Designing a minibinder against a DUF2288 domain-containing protein

The target is a DUF2288 domain-containing protein from Gammaproteobacteria.

Target sequence: MSVLDDPNLDLESRLNGQTGRIGWHELERYYARGVVRQVAKGLDLIAVGKAIIDNDQTQVEAWINNEQLRVPEDDQALAWHERNAELWALVIAPWVLVQEA

Starting binder sequence: MSSRYRFVFRRPMERLRELSAELAEEAGGDLRLQLELASRALDRVEEELRRVYGEEWVEEWRRYRF

Computed backbone of the complex, before any changes:
Amino acid sequence: MSVLDDPNLDLESRLNGQTGRIGWHELERYYARGVVRQVAKGLDLIAVGKAIIDNDQTQVEAWINNEQLRVPEDDQALAWHERNAELWALVIAPWVLVQEA
Amino acid sequence: MSSRYRFVFRRPMERLRELSAELAEEAGGDLRLQLELASRALDRVEEELRRVYGEEWVEEWRRYRF
Repeated sequence: MSVLDDPNLDLESRLNGQTGRIGWHELERYYARGVVRQVAKGLDLIAVGKAIIDNDQTQVEAWINNEQLRVPEDDQALAWHERNAELWALVIAPWVLVQEA
Repeated sequence: MSSRYRFVFRRPMERLRELSAELAEEAGGDLRLQLELASRALDRVEEELRRVYGEEWVEEWRRYRF
């Protein structure tokens, strides 16, 4: 089986290529729609994206219950707004996963 | 929160996952294009939900998705 046929390698490579830096002012409209999710600093953003795509409900629920994957609180969003924070962002439609750099 | 999510909203989530695969092919590594296409995918699913189940279900979906 070739590298091109290994879906796990293709998925990680795709997600890594889809991940980028973006300022909070460009993300605010998605936050207003309720689709922004904050990923804790100790967690691998790509691993979270994979788990969501793979519908790994147990792992995703564990991260939510540990507050490692959560909706940013309004005072966090205000702080990001005031300095136009630059964040790592990975889109797993409709979710926008963000992580502080 | 997880039990409320499981039954009412699974089919719209399955539809979103299908659209996500299409988005990945269209956008490639262009983050801003991905954001725009994800917003359009969400609009489509919410419109389908509204058409089938009504505005009340769209409001519930928005509140409890994820």

None of these binders has been made or tested; the structures and the binding outcomes alike are computed predictions.

Is it true, as my colleague thinks, that the L35K, A38D, F66L variant of the binder binds the target more poorly than the parent, the best design so far? I would value your opinion.

Prediction: Yes, your colleague is right, and the drop is large. The parent stays. In it, the binder's L35, on helix 2, lies against the target's L27, Y30, V91 and V96, its helix 2 neighbor A38 meets the target's A93, and F66, in the closing loop, covers the target's R37, I64, L69 and W95. The variant has no dependable modelled placement. Two charges arriving at largely nonpolar contacts may be part of the reason, but the three swaps came together and none can be singled out.

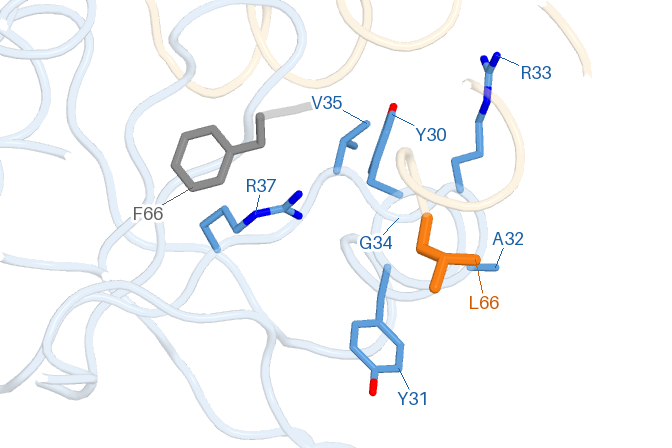
Binder swap F66L, with the variant laid onto the earlier design's pose, near the target's R33, G34, V35 and R37; old side chain gray, new one orange, target residues blue. Throughout, dashed lines are the polar contacts of just the one model drawn; only those that persist from model to model count as bonds in the text.

So if I introduce Q34R, L35K and E36I, does binding go down?

Prediction: Yes, it drops a long way, and the parent is kept. These are three consecutive binder positions on helix 2. In the parent, Q34 hydrogen-bonds to the target's Q18 and touches V91, L35 fills the nonpolar patch just described, and E36 forms a salt bridge with the target's R29. The variant's placement is too uncertain to read new contacts from. One plausible cost is that isoleucine, being uncharged, cannot pair with R29, though the step does not separate that from the other two swaps.

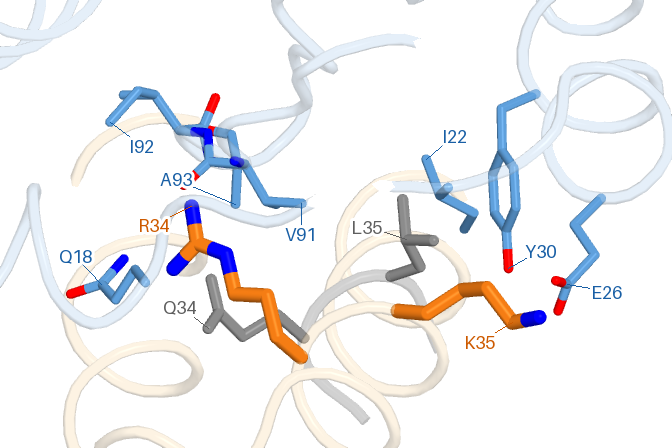
Binder swaps L35K and Q34R, with the variant laid onto the earlier design's pose, beside the target's Q18, E26, Y30 and V91.

What is the expected binding outcome of L31I, Q34A and R65M?

Prediction: Probably improved binding, by a plain margin, so all three swaps carry forward into a new parent. On helix 2, I31 keeps contact with the target's A89 but gives up G20 and I22, while A34 loses the hydrogen bond to Q18 and still touches V91. On helix 3, R65 used its side chain to bond to the backbone of the target's R33; M65 instead lies against P94 and W95, and its own backbone bonds to R37. Methionine's nonpolar side chain may suit P94 and W95, but the gain belongs to the trio.

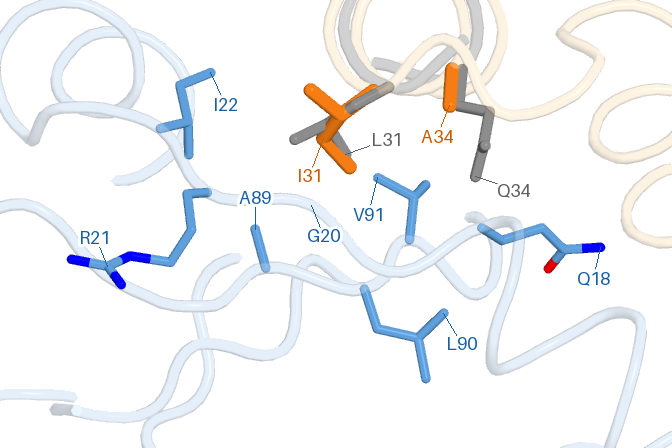
Binder swaps L31I and Q34A, near the target's Q18, G20, I22, A89 and V91.

Say we engineered L16I, D43E and F66H into the binder. Gain, loss, or no real change in binding?

Prediction: Loss, and a large one; the parent stands. Its L16, on helix 1, rests on the target's P94. Its D43, on helix 2, forms a salt bridge with the target's R33, and its F66 now touches R33 and G34. None of the three new side chains can be placed with confidence. Glutamate keeps the negative charge at 43, so charge loss there cannot be the explanation; histidine's greater polarity at 66 may hurt, but that remains a guess.

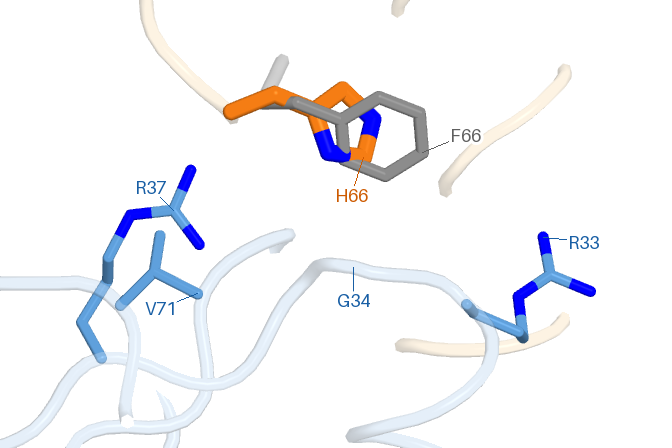
Binder swap F66H, near the target's R33, G34, R37 and V71.

I'm planning to introduce S20F, A38D and L42W. What happens to binding?

Prediction: Binding decreases sharply, and the parent is unchanged. In the parent, the side chain of S20, on helix 1, hydrogen-bonds to the backbone of the target's A93. Across on helix 2, A38 also meets A93, and L42 lies over the target's R33 and P94. The variant yields no trustworthy arrangement. Two small residues near A93 become larger, so crowding is a reasonable inference, but L42W changes at the same time and blame cannot be divided.

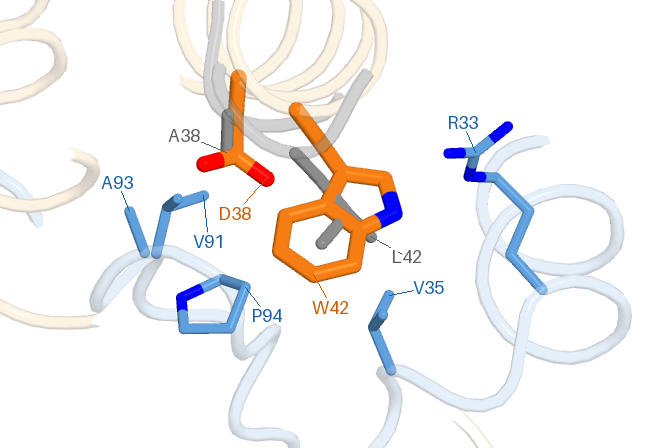
Binder swaps L42W and A38D, near the target's R33, V91, A93 and P94.

Could you kindly advise me whether S39D, L42F and D43E weaken or strengthen the grip of this binder on the target?

Prediction: They weaken it, greatly, and the parent is retained. Here the contacts can be read, and they look surprisingly rich. On helix 2, D39 forms salt bridges with the target's R29 and R33 and bonds to Y30, where S39 had bonded only to R33. F42 covers R33, V35 and P94. But E43 loses D43's hold on R33, E46 loses its own salt bridge there, A38 leaves A93, and the whole binder shifts. The new charge at 39 may compete for the arginines, at the expense of the old arrangement.

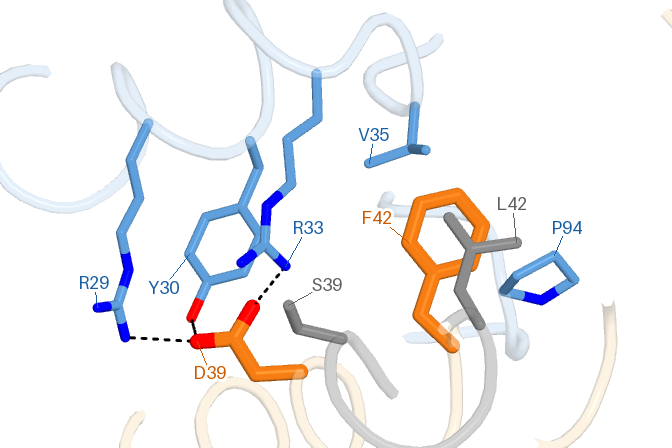
Binder swaps L42F and S39D, near the target's R29, Y30, R33 and P94.

Is it true, as my colleague thinks, that R4Y, F7L and L42P together make the binder hold the target more poorly than the parent does?

Prediction: Yes, your colleague is right; the loss is large and the parent stays. R4, in the loop before helix 1, and F7, at that helix's start, have no lasting contact with the target. L42 does, with R33 and P94. The variant has no reliable placement. Proline is known to disrupt helices, and position 42 lies within helix 2, so L42P is a natural suspect, though not an isolated one.

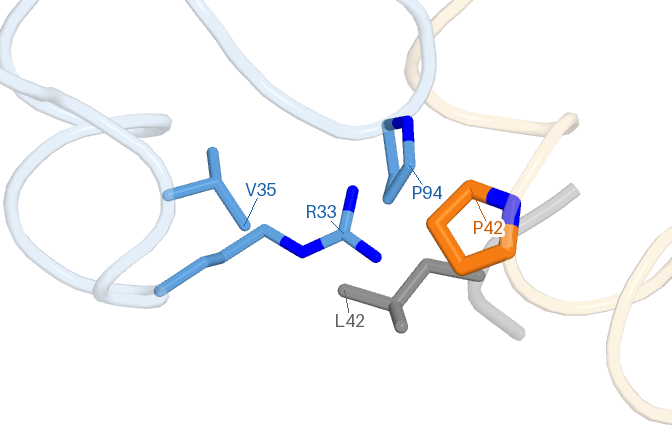
Binder swap L42P, near the target's R33, V35 and P94.

So if I introduce A24I, A38E and L42A, does binding go down?

Prediction: Yes, far down, and nothing is carried forward. In the parent, A24 on helix 1 only grazes the target's Q18, A38 sits against A93, and L42 covers R33 and P94. The model cannot settle where the replacements go. A38E brings both bulk and charge to a small nonpolar contact, while L42A removes much of a larger one; either could contribute, and the step does not tell them apart.

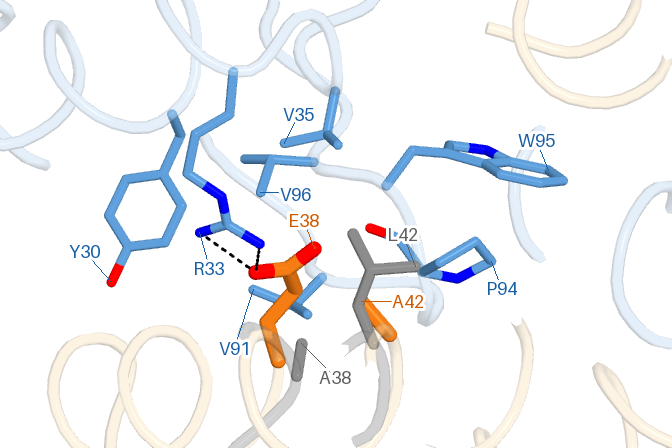
Binder swaps A38E and L42A, near the target's R33, V35, V91 and P94.

What is the expected binding outcome of L35A?

Prediction: Probably improved binding, plainly so, and A35 joins the parent. This is a lone swap, so the gain is its own. The bare contact list would not suggest it: A35 keeps only the target's Y30 and gives up L27, V91 and V96. Around it, however, the binder's I31 reaches I22, E36 gains a hydrogen bond to Y30, and S39 touches Y30. S20 and S39 each lose a hydrogen bond. A smaller side chain at 35 may let its neighbors fit better.

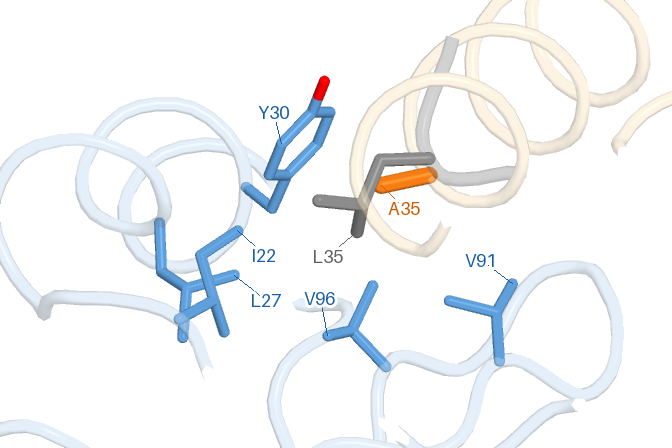
Binder swap L35A, near the target's I22, L27, Y30, V91 and V96.

Say we engineered L16V, A35Y and A38M into the binder. Gain, loss, or no real change in binding?

Prediction: Loss, again large, and the parent remains. It has L16 on the target's P94, A35 on Y30 and A38 on A93. With the swaps, no side chain has a dependable position. Two alanines on the target-facing side of helix 2 become much bulkier, which may crowd the interface; L16V trims a third contact, so the cause stays shared.

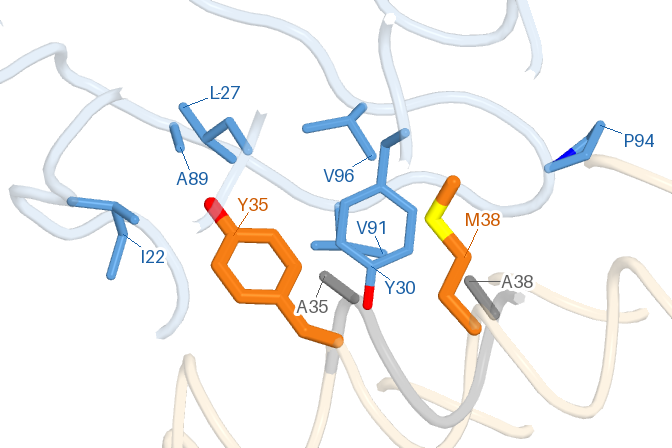
Binder swaps A35Y and A38M, near the target's Y30, A89, V91 and P94.

I'm planning to introduce A34W. What happens to binding?

Prediction: Binding decreases markedly, and the parent is kept. Nothing else changes, so this loss can be assigned. In the parent, A34 on helix 2 makes a small contact with the target's V91. W34 has no confidently modelled position. Tryptophan is nonpolar enough for such a neighbor, so its size is the likelier problem.

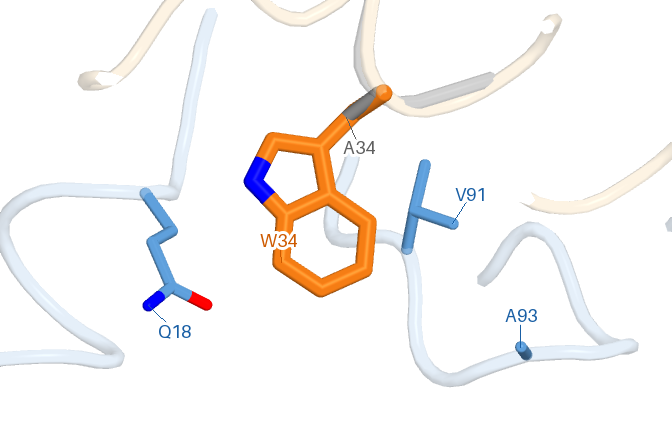
Binder swap A34W, near the target's Q18, V91 and A93.

Could you kindly advise me whether A34I, L42E and F66A weaken or strengthen the grip of this binder on the target?

Prediction: They weaken it severely; the parent goes on unchanged. There, A34 touches the target's V91, L42 covers R33 and P94, and F66 lies on R37 and W95. The variant's placement cannot be trusted. F66A strips away an aromatic ring that had a broad contact, a likely cost. L42E is harder to judge, since its charge could in principle suit R33, and the three effects are not separated.

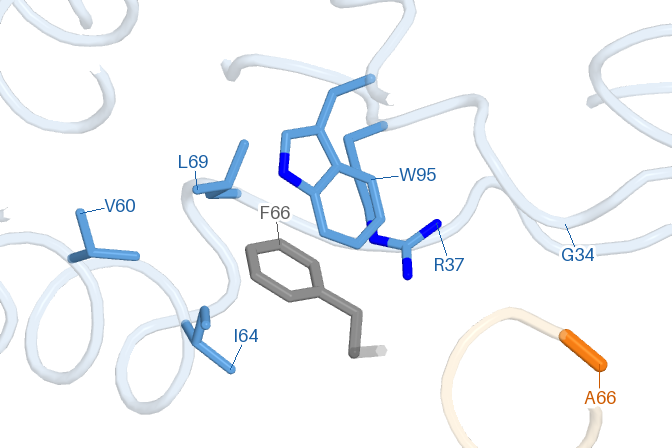
Binder swap F66A, with the variant laid onto the earlier design's pose, near the target's R37, I64, L69 and W95.

Is it true, as my colleague thinks, that the L16Q, R17W, R32I variant binds the target more poorly than the parent?

Prediction: Yes, your colleague is right, by a wide margin, and the parent stays. On helix 1, Q16 gains hydrogen bonds to the backbone of the target's I92 and A93, and W17 spreads over L11, R14 and I53 where R17 had touched N55. On helix 2, I32 still touches I22 and E26 but loses R32's salt bridge with E26. That lost charge pairing may matter, yet the contacts as a whole do not explain so large a fall.

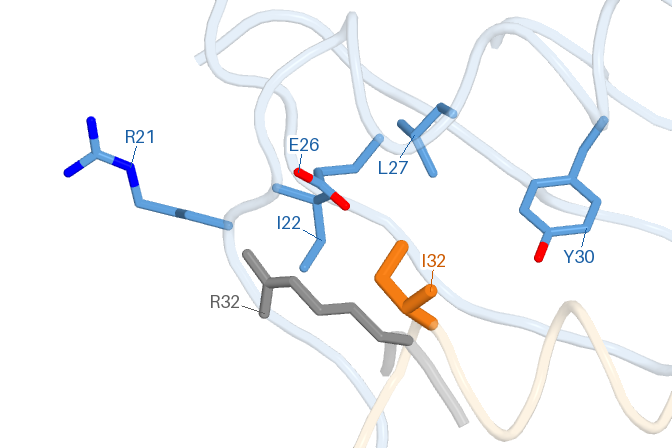
Binder swap R32I, near the target's R21, I22, E26 and Y30.

So if I introduce E36D, does binding go down?

Prediction: No, it holds steady, about level with the parent, which is retained without the swap. On helix 2, E36 forms a salt bridge with the target's R29 and a hydrogen bond to Y30. D36 has the same charge on a shorter side chain and only brushes both. Elsewhere, F66 loses R37. The visible losses carry little predicted penalty, and the contacts do not say why.

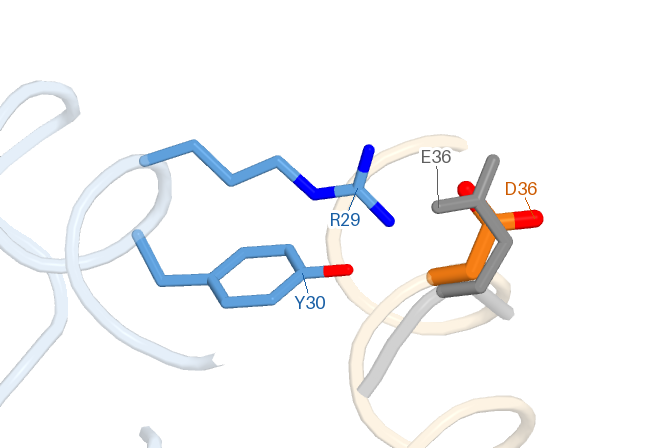
Binder swap E36D, near the target's R29 and Y30.

What is the expected binding outcome of A21Q, E25R and E36D?

Prediction: Probably much improved binding, and all three swaps enter the new parent. On helix 1, A21 had no lasting contact; Q21 hydrogen-bonds to the target's Q18 and touches I53. R25, like E25 before it, has no steady partner. On helix 2, D36 now bonds to Y30 through its backbone. R17 also gains a bond to the backbone of I53. Since E36D alone changed little, the gain probably depends on A21Q, E25R or the combination, and Q21's longer polar side chain offers the clearest visible reason.

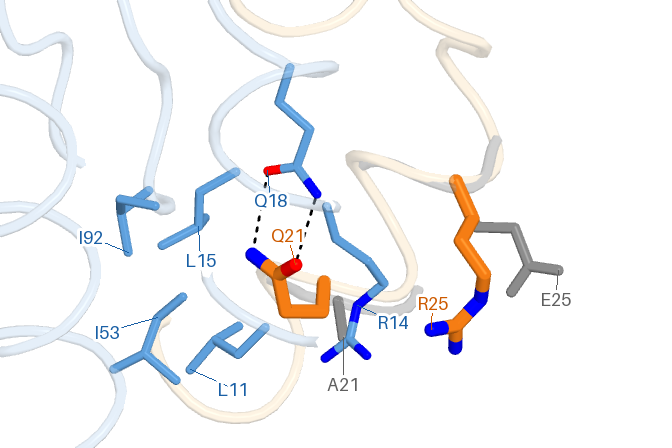
Binder swaps A21Q and E25R, near the target's L11, R14, Q18 and I53.

Say we engineered E46D into the binder. Gain, loss, or no real change in binding?

Prediction: Loss, a plain one, and the parent stays. E46, on helix 2, forms a salt bridge with the target's R33; D46 has no lasting contact. The charge is unchanged, so the shorter side chain probably falls short of R33. R17 also loses its bond to I53, while F66 picks up R37 and L69 without making up the difference.

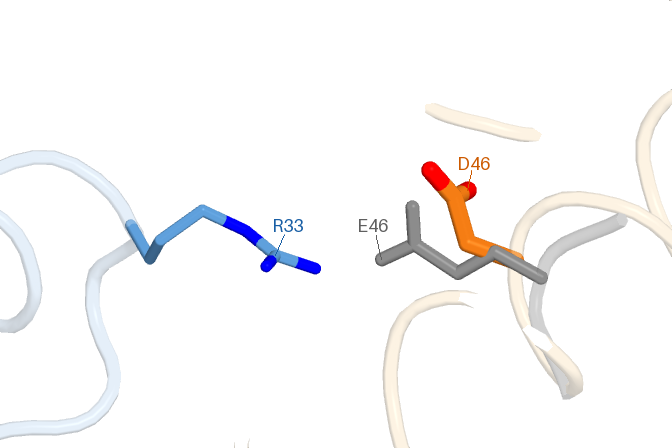
Binder swap E46D, near the target's R33.

I'm planning to introduce S20T. What happens to binding?

Prediction: Binding decreases, plainly but not drastically, so S20 is kept. On helix 1, S20 touches the target's I92 and A93. T20 keeps I92 and even gains a hydrogen bond to the backbone of A93. Its neighbors fare less well: R17 loses its bond to the backbone of I53, and Q21 loses its contact with that residue. Threonine's extra bulk may disturb them.

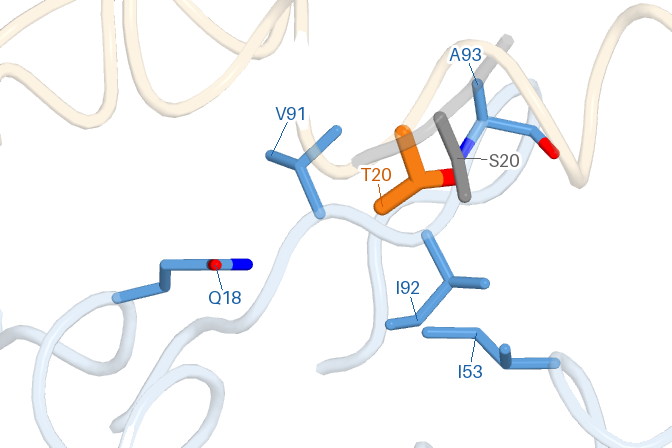
Binder swap S20T, near the target's Q18, I53, I92 and A93.

Could you kindly advise me whether S20T, E26A and F66P weaken or strengthen the grip of this binder on the target?

Prediction: They weaken it, very substantially, and the parent is unchanged. T20 behaves as it did alone, and R17 and Q21 again let go of I53. E26, on helix 1, has no steady target contact before or after its swap. In the loop, F66 lies on the target's V35 and W95; P66 keeps W95 and adds a backbone hydrogen bond to R37. S20T alone costs less, so the further loss lies with E26A, F66P or their combination. Losing the aromatic ring at 66 may contribute.

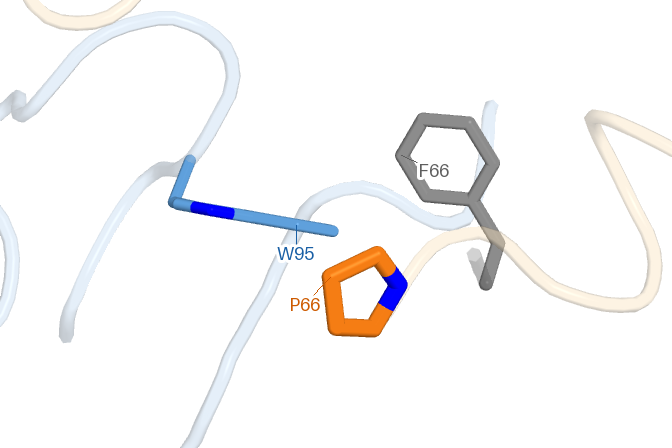
Binder swap F66P, with the old binder laid onto the new pose, near the target's W95.

Is it true, as my colleague thinks, that the S39L variant of the binder binds the target more poorly than the parent?

Prediction: Yes, your colleague is right, and the loss is plain. S39 remains. On helix 2, it touches the target's Y30 and hydrogen-bonds to R33. L39 covers Y30, R33 and V35, a broader contact, but a nonpolar side chain cannot make that bond. M13, on helix 1, also leaves P94 and W95. Losing the polar link to R33 is the likeliest reason.

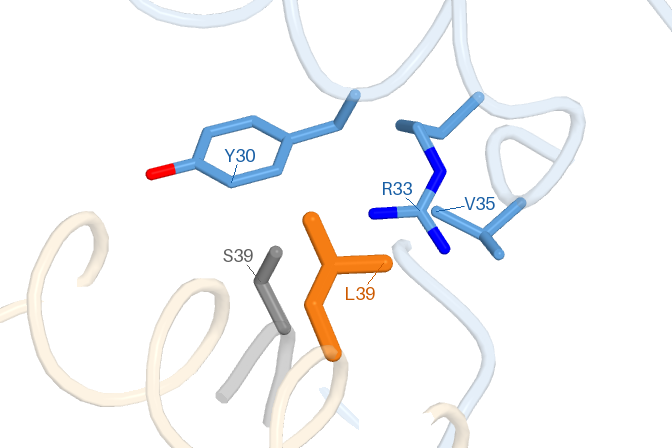
Binder swap S39L, near the target's Y30, R33 and V35.

The best design overall is therefore the parent that took in A21Q, E25R and E36D, on top of L31I, Q34A, R65M and L35A. It is predicted to bind far better than the starting design.

Final binder sequence: MSSRYRFVFRRPMERLRELSQELAREAGGDIRLAADLASRALDRVEEELRRVYGEEWVEEWRRYMF

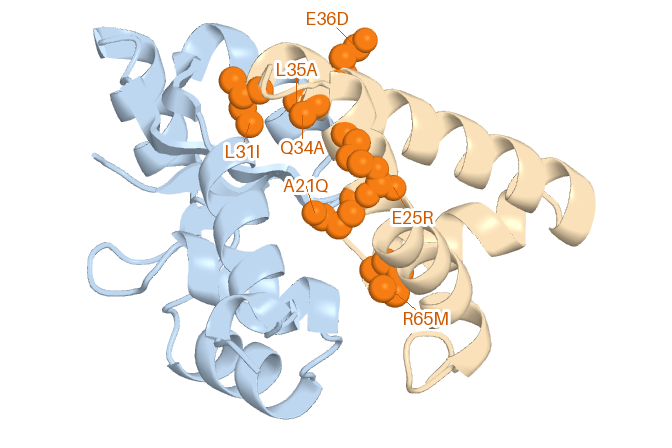
The whole final complex, with the target in pale blue, the binder in pale orange, and the side chains that differ from the start as orange spheres.

What, then, does this target want from a binder? The predictions favor a helix 2 that stays slim where it meets the target. Alanine at 34 and 35 serves well: L35A helps by itself and A34W hurts badly by itself. A38, against the target's A93, is best left small, since every design with aspartate, glutamate or methionine there falls far, though always in company with other swaps.

Around the target's R33, the predictions favor acidic side chains at 43 and 46 and a small polar one at 39. E46 needs its full length, and S39 should not become leucine. Charge and reach both count, but position 36 is tolerant, accepting glutamate or aspartate. R32 is worth keeping opposite the target's E26, with less certainty, because its only replacement came in a group.

For the nonpolar contacts, keep leucine at 16 and 42 and phenylalanine at 66, near the target's P94 and W95. Every replacement tried at these positions sits in a design that falls far, but none was tested alone. I31 and M65 arrived together in a better design, so their separate worth is unknown.

On helix 1, favor serine at 20, where even threonine costs something, and glutamine at 21, which can reach the target's Q18 and I53. R25 comes with the same gain but shows no contact to account for it. Above all, avoid bulk where the fit is close, and do not judge a swap by its new contacts alone: several designs here gain contacts and are still predicted to bind less well.